Mutating a minibinder against a heme-binding protein

The target is a heme-binding protein from Pseudomonadota.

Target sequence: MSLSRLLLSATVAGLLPLANAAQAPQPLLDAANLSLAGASALLEQAVAKAIGEGVHPCIAVTDASGYLLAFKRMDGAAPGCVEAAIKKANSAAINDVDTVVFYDLARKDNLQLGSIPGILPAVAGLVIRQQGQRVGGIGVAGGAGDSQEQRFATELVRAFEKTLPVPPTLEEHRP

Starting binder sequence: DDDDEDDEFFRERLYDFVENVARKKGMSEEEAEELFEELFENRNTPEGRKRLLAVVLDFIASQ

A model of the two together, with the target as the first chain:
């Protein structure tokens, strides 16, 4: 019996069970995050839409972690909308949940929800997504009431998301 | 009627939320659809609202 055949048999048997067990947890994550340029483009679209609808809100845009990237208060917007818009954007982004979900829960049975830090039960805080993945948040306040604010922010975000680059797909291996 | 319009907007918001939960938790499309139908059909009962609250709080805690 040759030693080379014994080594080959042991090598083949040793490789089959290792394919899934050999992966270690990854120390780094790759995730898209909204840039200042993206936030600025969204705000320009928001101002144009607001002018077209005859409303003058505050609009805040955050990154995926809920930190403010950009903000605009339109002329005529009440000062109280500043913090409201910023908090709406933050609450949506950090929870990965549109704030209208918190609003719907709180107004029916669950008023205590608003006492949890980072939960703002108000309409018009939306998560901005690329292919379902959170990349930022937006908040709109000081519009023409809850229904208008929610519709305005929803239409704005959906249009903006369509302009985001699609992540690269896995390419076939090329020699 | 305002209640009908609120239900249609709630349906869209709930659908988006459940889709996000399903993606993040690795639920099948069938499991996600069953969860959505449960939450939407029961949205106006105290039991259904408590169920939605539990789903929301579980999702937030898993972030």
């Amino acid at each position: 019996m040759s030693l080379s055949r014994l080594l080959l048999s042991a090598t083949v048997a040793g490789l089959l069970p290792l394919a899934n067990a050999a992966q270690a947890p990854q120390p780094l994550l790759d995730a898209a995050n909204l840039s200042l340029a993206g936030a600025s483009a969204l705000l320009e679209q928001a101002v144009a839409k607001a002018i077209g609808e005859g409303v003058h809100p505050c609009i805040a845009v955050t990154d995926a972690s809920g930190y403010l990237l950009a903000f605009k208060r339109m002329d005529g917007a009440a000062p109280g909308c500043v913090e409201a818009a910023i908090k709406k954007a933050n609450s949506a982004a950090i929870n990965d949940v549109d704030t209208v979900v918190f609003y719907d829960l709180a107004r029916k049975d669950n008023l205590q929800l608003g006492s949890i830090p980072g939960i703002l039960p108000a309409v018009a805080g939306l998560v901005i997504r690329q292919q379902g993945q959170r990349v930022g948040g937006i908040g709109v306040a000081g519009g023409a009431g809850d229904s208008q604010e929610q519709r305005f922010a929803t239409e704005l975000v959906r249009a903006f998301e369509k302009t985001l680059p699609v992540p690269p797909t896995l390419e076939e291996h090329r020699p | 009627d305002d209640d009908d319009e609120d239900d249609e907007f709630f349906r869209e918001r709930l659908y988006d939320f459940v889709e996000n939960v399903a993606r993040k938790k690795g639920m099948s499309e069938e499991e996600a659809e069953e969860l959505f139908e449960e939450l939407f059909e029961n949205r106006n009962t105290p039991e259904g609202r408590k169920r939605l609250l539990a789903v929301v709080l579980d999702f937030i805690a898993s972030q």

All structures and outcomes described here are predictions from a model, and none has been checked by experiment.

1. The first design changes N to K at position 20, in the binder's first helix, and ranks worse than the start. Binder N20 hydrogen-bonds to the backbone of target D96 and rests against target R129. The lysine cannot be placed reliably, so repulsion from R129 is only a possible explanation. The starting design remains the running best.

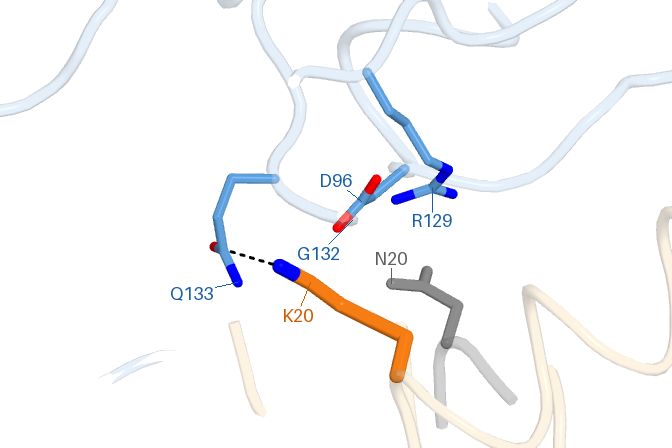
N to K at position 20, with the old side chain in gray, the new one in orange, and target D96, R129, G132 and Q133 in blue. Only one of the repeated predictions is pictured each time, with dashes for its possible hydrogen bonds; the discussion ignores those that don't recur across predictions.

2. F to Q at position 9, also in the first helix, ranks far better. The phenylalanine only grazes target R151, and the glutamine has no stable partner. Elsewhere, binder F17 gains contact with target V101, binder K24 replaces R23 in bonding to the target's G132 backbone, and binder N44 loses its hydrogen bond to target K108. These shifts do not clearly explain so large a gain, though a polar residue may suit this spot better than a poorly buried ring. The mutation is carried forward.

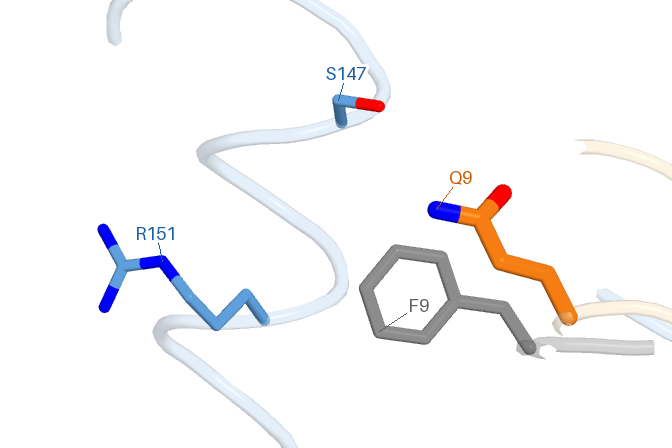
F to Q at position 9, shown with target S147 and R151.

3. In the third helix, F to H at position 59 scores below the running best. Binder F59 lies against target D96 and V97. Histidine hydrogen-bonds to the backbone and side chain of D96 but gives up V97. In this sequence, the polar bonds may not repay the lost hydrophobic contact. F59 stays.

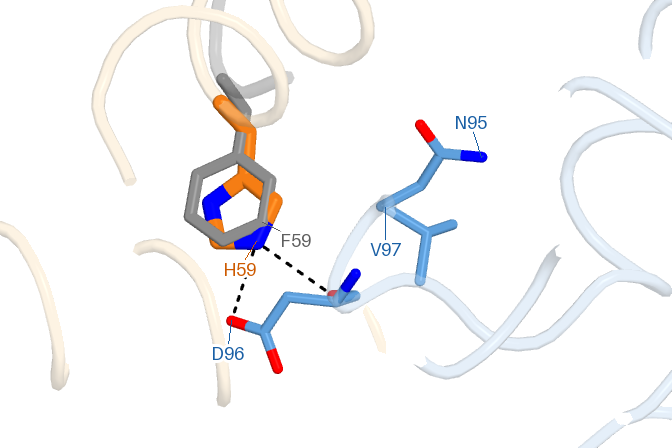
F to H at position 59, beside target N95, D96 and V97.

4. Changing R to T at position 13, in the first helix, is computed to be unfavorable. The arginine touches target V100 and forms a salt bridge with target D104, although it sits near the target's positive R107. Threonine contacts target V100 and V101 and has neither charge interaction. The lost salt bridge may outweigh what this branched side chain adds, and the mutation is dropped.

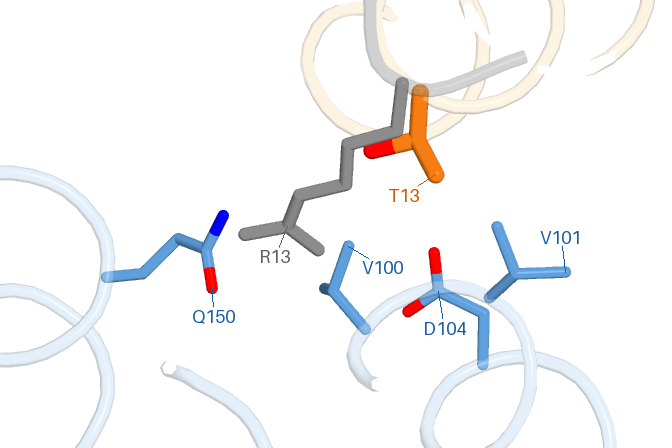
R to T at position 13, with target V100, V101, D104 and Q150.

5. R to A at position 13 scores above the running best. Alanine also forfeits the salt bridge and escapes target R107, but it only brushes target D98, V100 and V101. Binder E5 now pairs with target R151, and binder Q9 bonds to the backbone of target S147 and leans on Q150, while binder F17 loses target V101. Since threonine removes the charge too, the likelier benefit is that a very small side chain lets the helix settle differently. A13 joins Q9 in the running best.

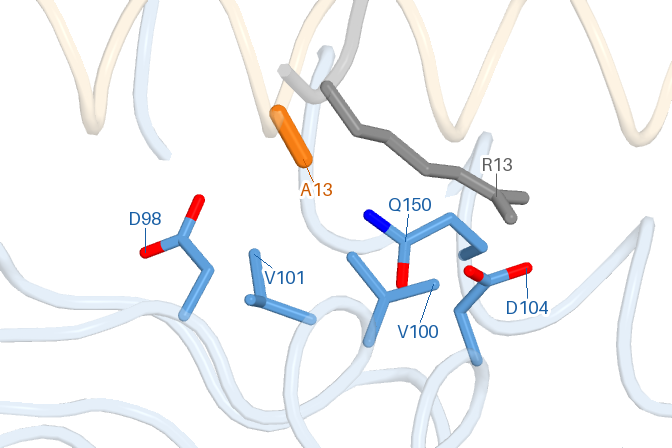
R to A at position 13, with target D98, V100, V101, D104 and Q150.

6. The design with L to I at position 52, in the third helix, is expected to be a weaker binder. Both side chains sit against target L105, so the contacts do not explain the difference. Isoleucine branches closer to the backbone and is generally less comfortable in a helix, which may matter here. L52 is kept.

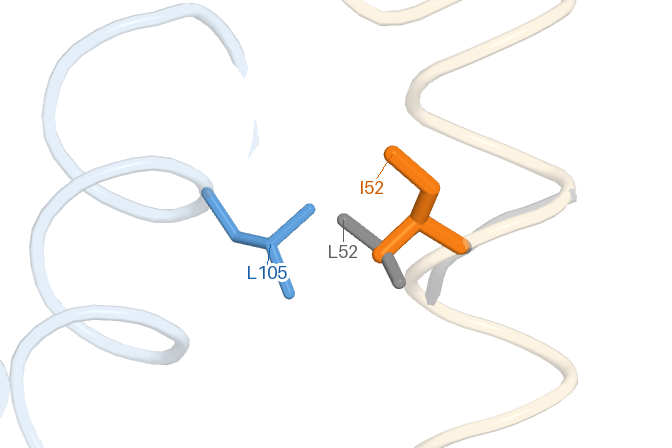
L to I at position 52, next to target L105.

7. Q to E at position 9 ranks worse. Glutamate still touches target S147 and Q150, but the glutamine's hydrogen bond to the S147 backbone is gone. An amide can donate a hydrogen bond to a backbone carbonyl and a carboxylate cannot, which plausibly separates these similarly shaped residues. The running best keeps Q9.

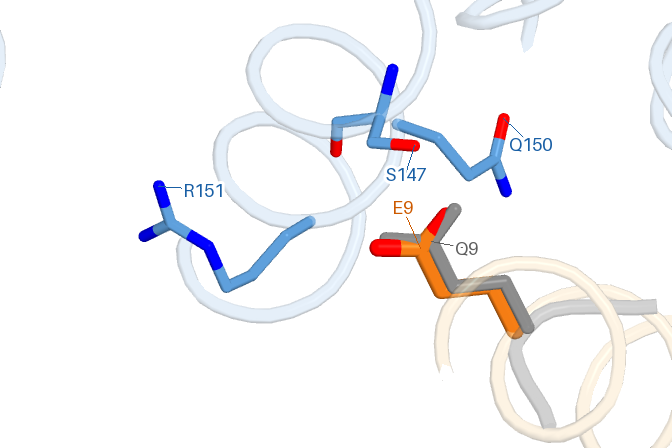
Q to E at position 9, with target S147, Q150 and R151.

8. In the loop before the third helix, R to D at position 43 is computed to be unfavorable. Binder R43 uses its backbone to hydrogen-bond to target K108. Aspartate trades that bond for a salt bridge with K108, but also comes close to the target's negative D104. The lost bond and the repulsion may together cost more than the bridge supplies, and R43 stays.

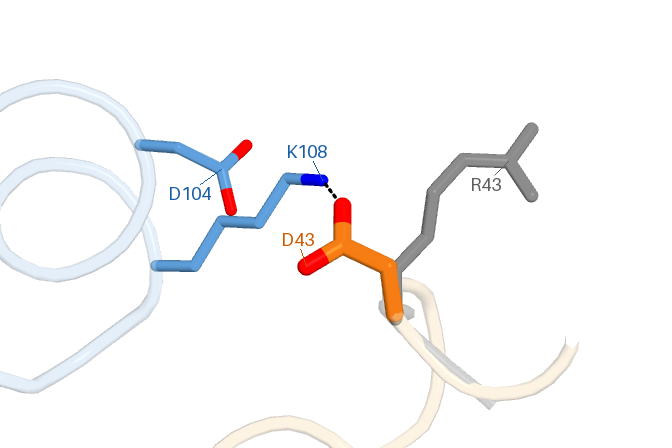
R to D at position 43, near target D104 and K108.

9. F to H at position 59, now in a binder carrying A13, ranks better. The phenylalanine's packing against target D96 and V97 gives way to hydrogen bonds with the backbones of target N95 and D96, and binder Q63 releases its own bond to N95. This sequence differs from design 3 only at position 13, so the mutation's effect depends on that residue. Perhaps A13 shifts the binder enough for histidine to reach N95. H59 is carried forward.

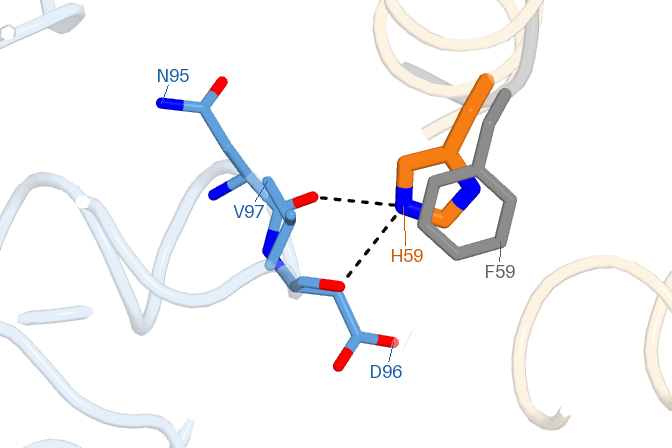
F to H at position 59, shown with target N95, D96 and V97.

10. K to V at position 24, in the first helix, scores below the running best. The lysine forms a salt bridge with target D96 despite lying near target R134, whereas valine makes no lasting contact. Binder N20 and H59 also lose their bonds to the backbones of target D96 and N95, respectively, though other hydrogen bonds appear. K24 probably helps hold this polar cluster in place, and it is retained.

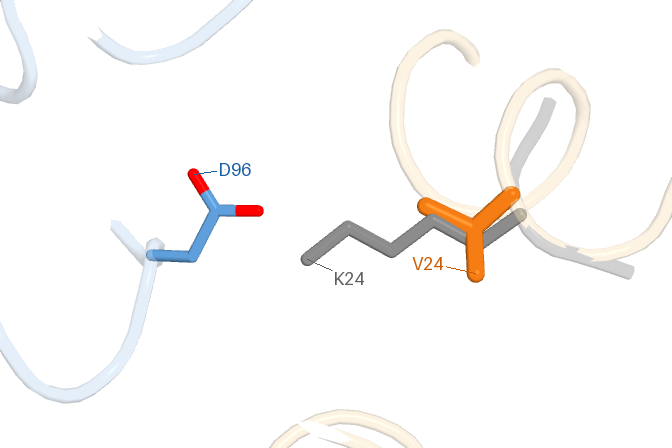
K to V at position 24, beside target D96.

11. With A to H at position 13, the design is expected to be a weaker binder. Where alanine hardly meets the target, histidine hydrogen-bonds to its D98, Q150 and T154 and presses against its V100 and L126. Binder H59, however, loses its bond to the target's N95 backbone. The added contacts may come at the price of crowding and a poorer fit elsewhere. A13 stays.

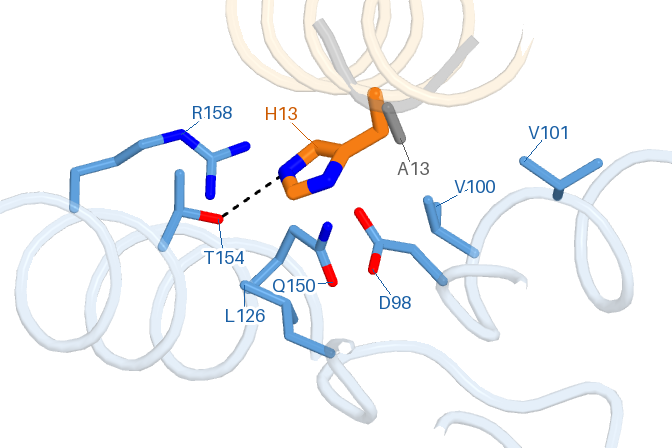
A to H at position 13, among target D98, V100, V101, L126, Q150, T154 and R158.

12. At the binder's C-terminus, Q to Y at position 63 ranks worse. Glutamine only skims target I94, N95, D96 and R134, while tyrosine lies against N95 and D96 and bonds to their backbones. The contacts offer no clear reason for the drop, though binder H59 already engages the same stretch of backbone. The mutation is not kept.

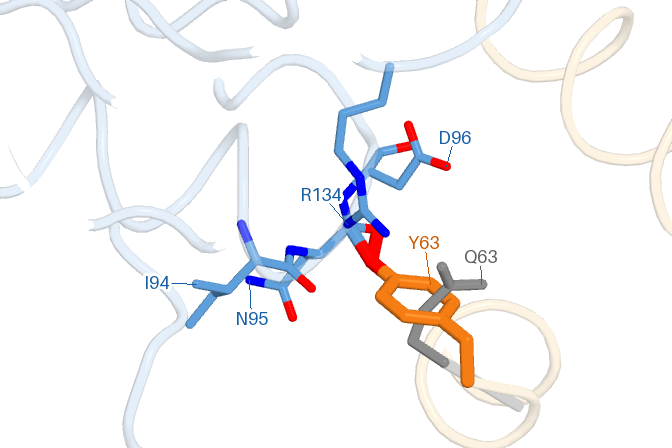
Q to Y at position 63, with target I94, N95, D96 and R134.

13. V to H at position 56, in the third helix, scores far below the running best. Valine nestles against the hydrophobic target residues F102 and L105. The histidine's placement is uncertain, so its contacts cannot be read. A reasonable inference is that a larger, polar ring fits badly on this nonpolar patch. V56 remains.

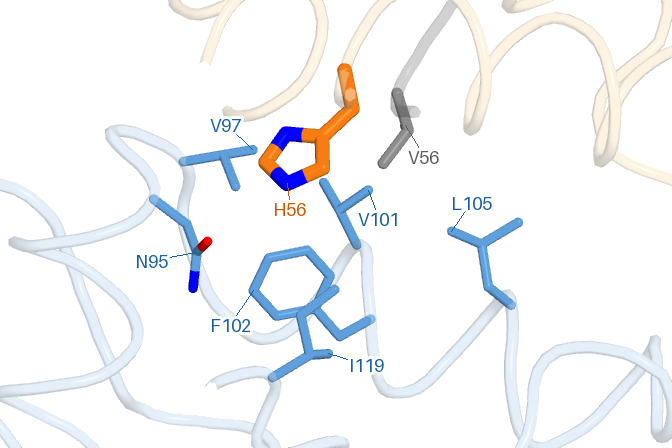
V to H at position 56, among target N95, V97, V101, F102, L105 and I119.

14. R to I at position 43 is computed to be strongly unfavorable. The loop's backbone bond to target K108 disappears, leaving isoleucine in only glancing contact with target D104 and K108, and binder F10 loses its contact with target V101. Aspartate also loses the backbone bond but offers a salt bridge in return, which may be why it suffers less. The running best is unchanged.

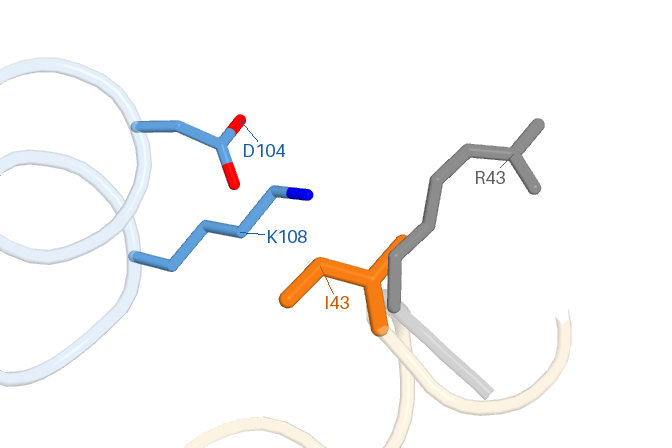
R to I at position 43, near target D104 and K108.

15. The design with N to R at position 20 ranks worse. Asparagine hydrogen-bonds to both the backbone and side chain of target D96. Arginine makes a salt bridge with D96 and a hydrogen bond to target Q133, but loses the backbone bond and brings positive charge close to target R129. Binder R23 also lets go of target G132. Together with the lysine result, this suggests that a short, neutral residue fits better than a long, positive one. N20 is kept.

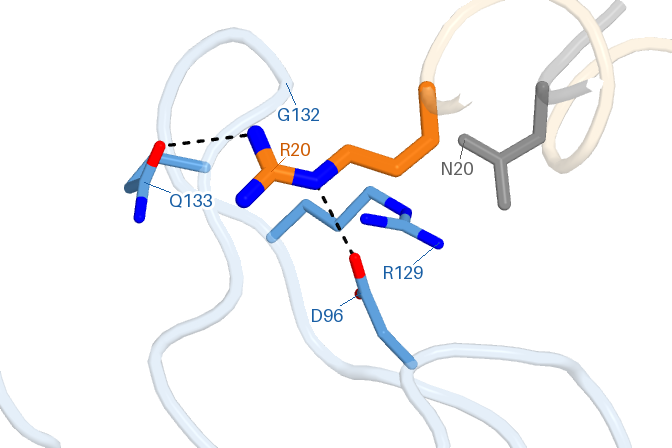
N to R at position 20, with target D96, R129, G132 and Q133.

16. Q to M at position 9 gives a design expected to be a weaker binder. Methionine rests against target V123 and Q150 but cannot reproduce glutamine's bond to the target's S147 backbone. Binder D6 gains a salt bridge with target R107, while binder E5, F10 and V56 lose contacts with target R151, V101 and L105, respectively. The new contacts apparently fail to cover these losses, so Q9 stays.

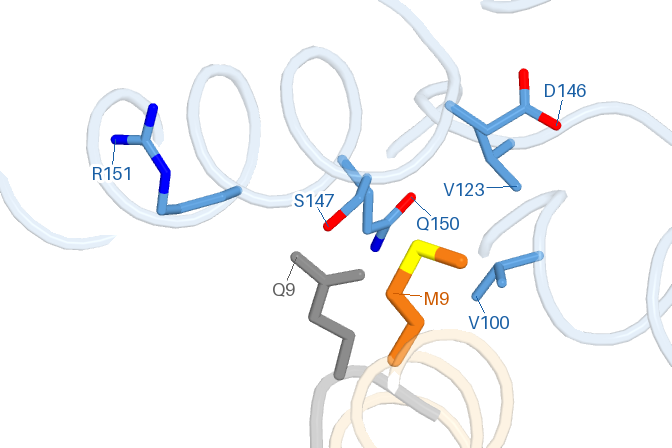
Q to M at position 9, with target V100, V123, D146, S147, Q150 and R151.

17. In the third helix, R to E at position 49 ranks about level with the running best. Arginine lies against target K108 and D109 and forms a salt bridge with D109, whereas glutamate keeps only the contact with K108. That the charge can be reversed suggests the bridge contributes little overall. The mutation is not carried forward.

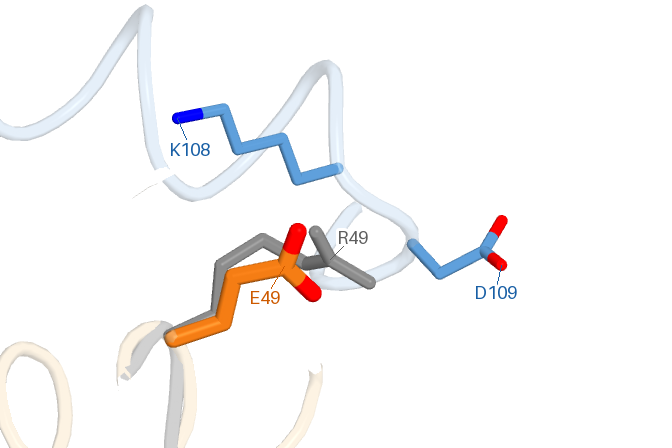
R to E at position 49, beside target K108 and D109.

18. N to E at position 44, in the loop, is computed to be roughly neutral. A hydrogen bond to target K108 becomes salt bridges with target R107 and K108, and binder R49 gains bonds to target D104 and L105. The cost of pulling water away from charged groups may cancel the benefit of pairing them. The running best keeps N44.

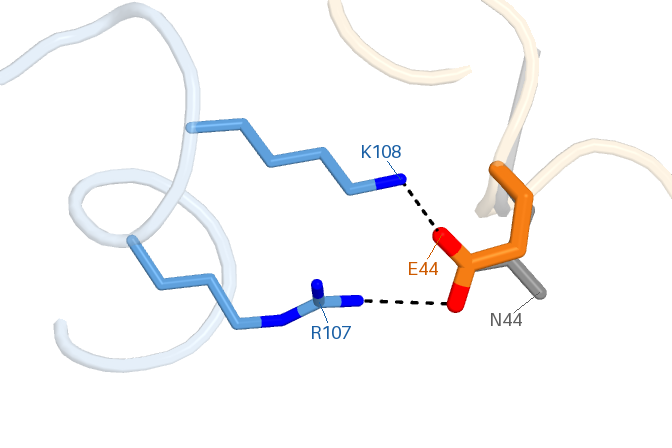
N to E at position 44, next to target R107 and K108.

19. Q to F at position 9, which restores the starting residue, scores below the running best. The ring now sits against target S147, Q150 and R151, but the hydrogen bond to the S147 backbone is lost. As with glutamate and methionine, packing seems a poor substitute for the neutral amide, and Q9 is retained.

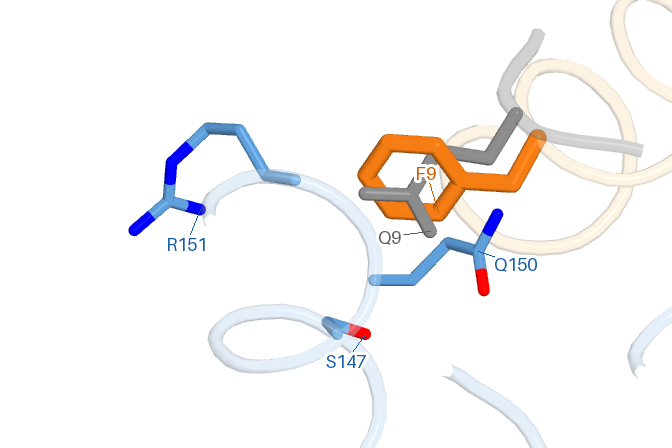
Q to F at position 9, with target S147, Q150 and R151.

The best design overall is design 9, which combines F to Q at position 9, R to A at position 13 and F to H at position 59. It ranks far better than the start, and its interface is predicted with confidence.

Final binder sequence: DDDDEDDEQFREALYDFVENVARKKGMSEEEAEELFEELFENRNTPEGRKRLLAVVLDHIASQ

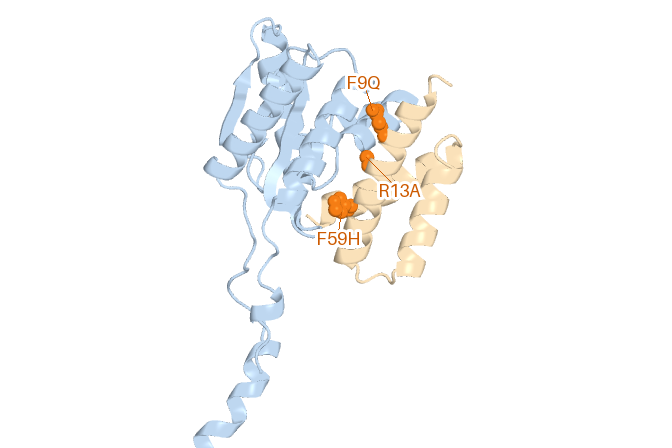
The whole final complex, with the target in pale blue, the binder in pale orange, and side chains that differ from the start as orange spheres.

Against this target, the predictions favor a hydrophobic center with well-placed hydrogen bonds around it. Binder L52, L53, V56 and I60 cover the patch formed by target F102, L105, L113 and I119, while binder F10 and F17 meet target V101 and V97. Of these binder positions, only 52 and 56 are varied: leucine is preferred to isoleucine at 52, and valine is strongly preferred to histidine at 56.

Around that center, the predictions favor polar side chains that reach the target's backbone: glutamine at binder position 9 for S147, asparagine at 20 for D96, and histidine at 59 for N95 and D96. Position 13 does best with a small alanine, and H59 helps alongside A13 but hurts alongside R13. Binder K24, paired with target D96, and binder R43, whose backbone bonds to target K108, both look worth keeping. Positions 44 and 49 each accept glutamate without gain.

The predictions argue against long positive residues at binder position 20, hydrophobic or acidic ones at 9 and 43, and polar bulk at 56. They also caution against judging a mutation by the contacts it adds, since histidine at 13 and tyrosine at 63 both touch the target more closely and still rank worse.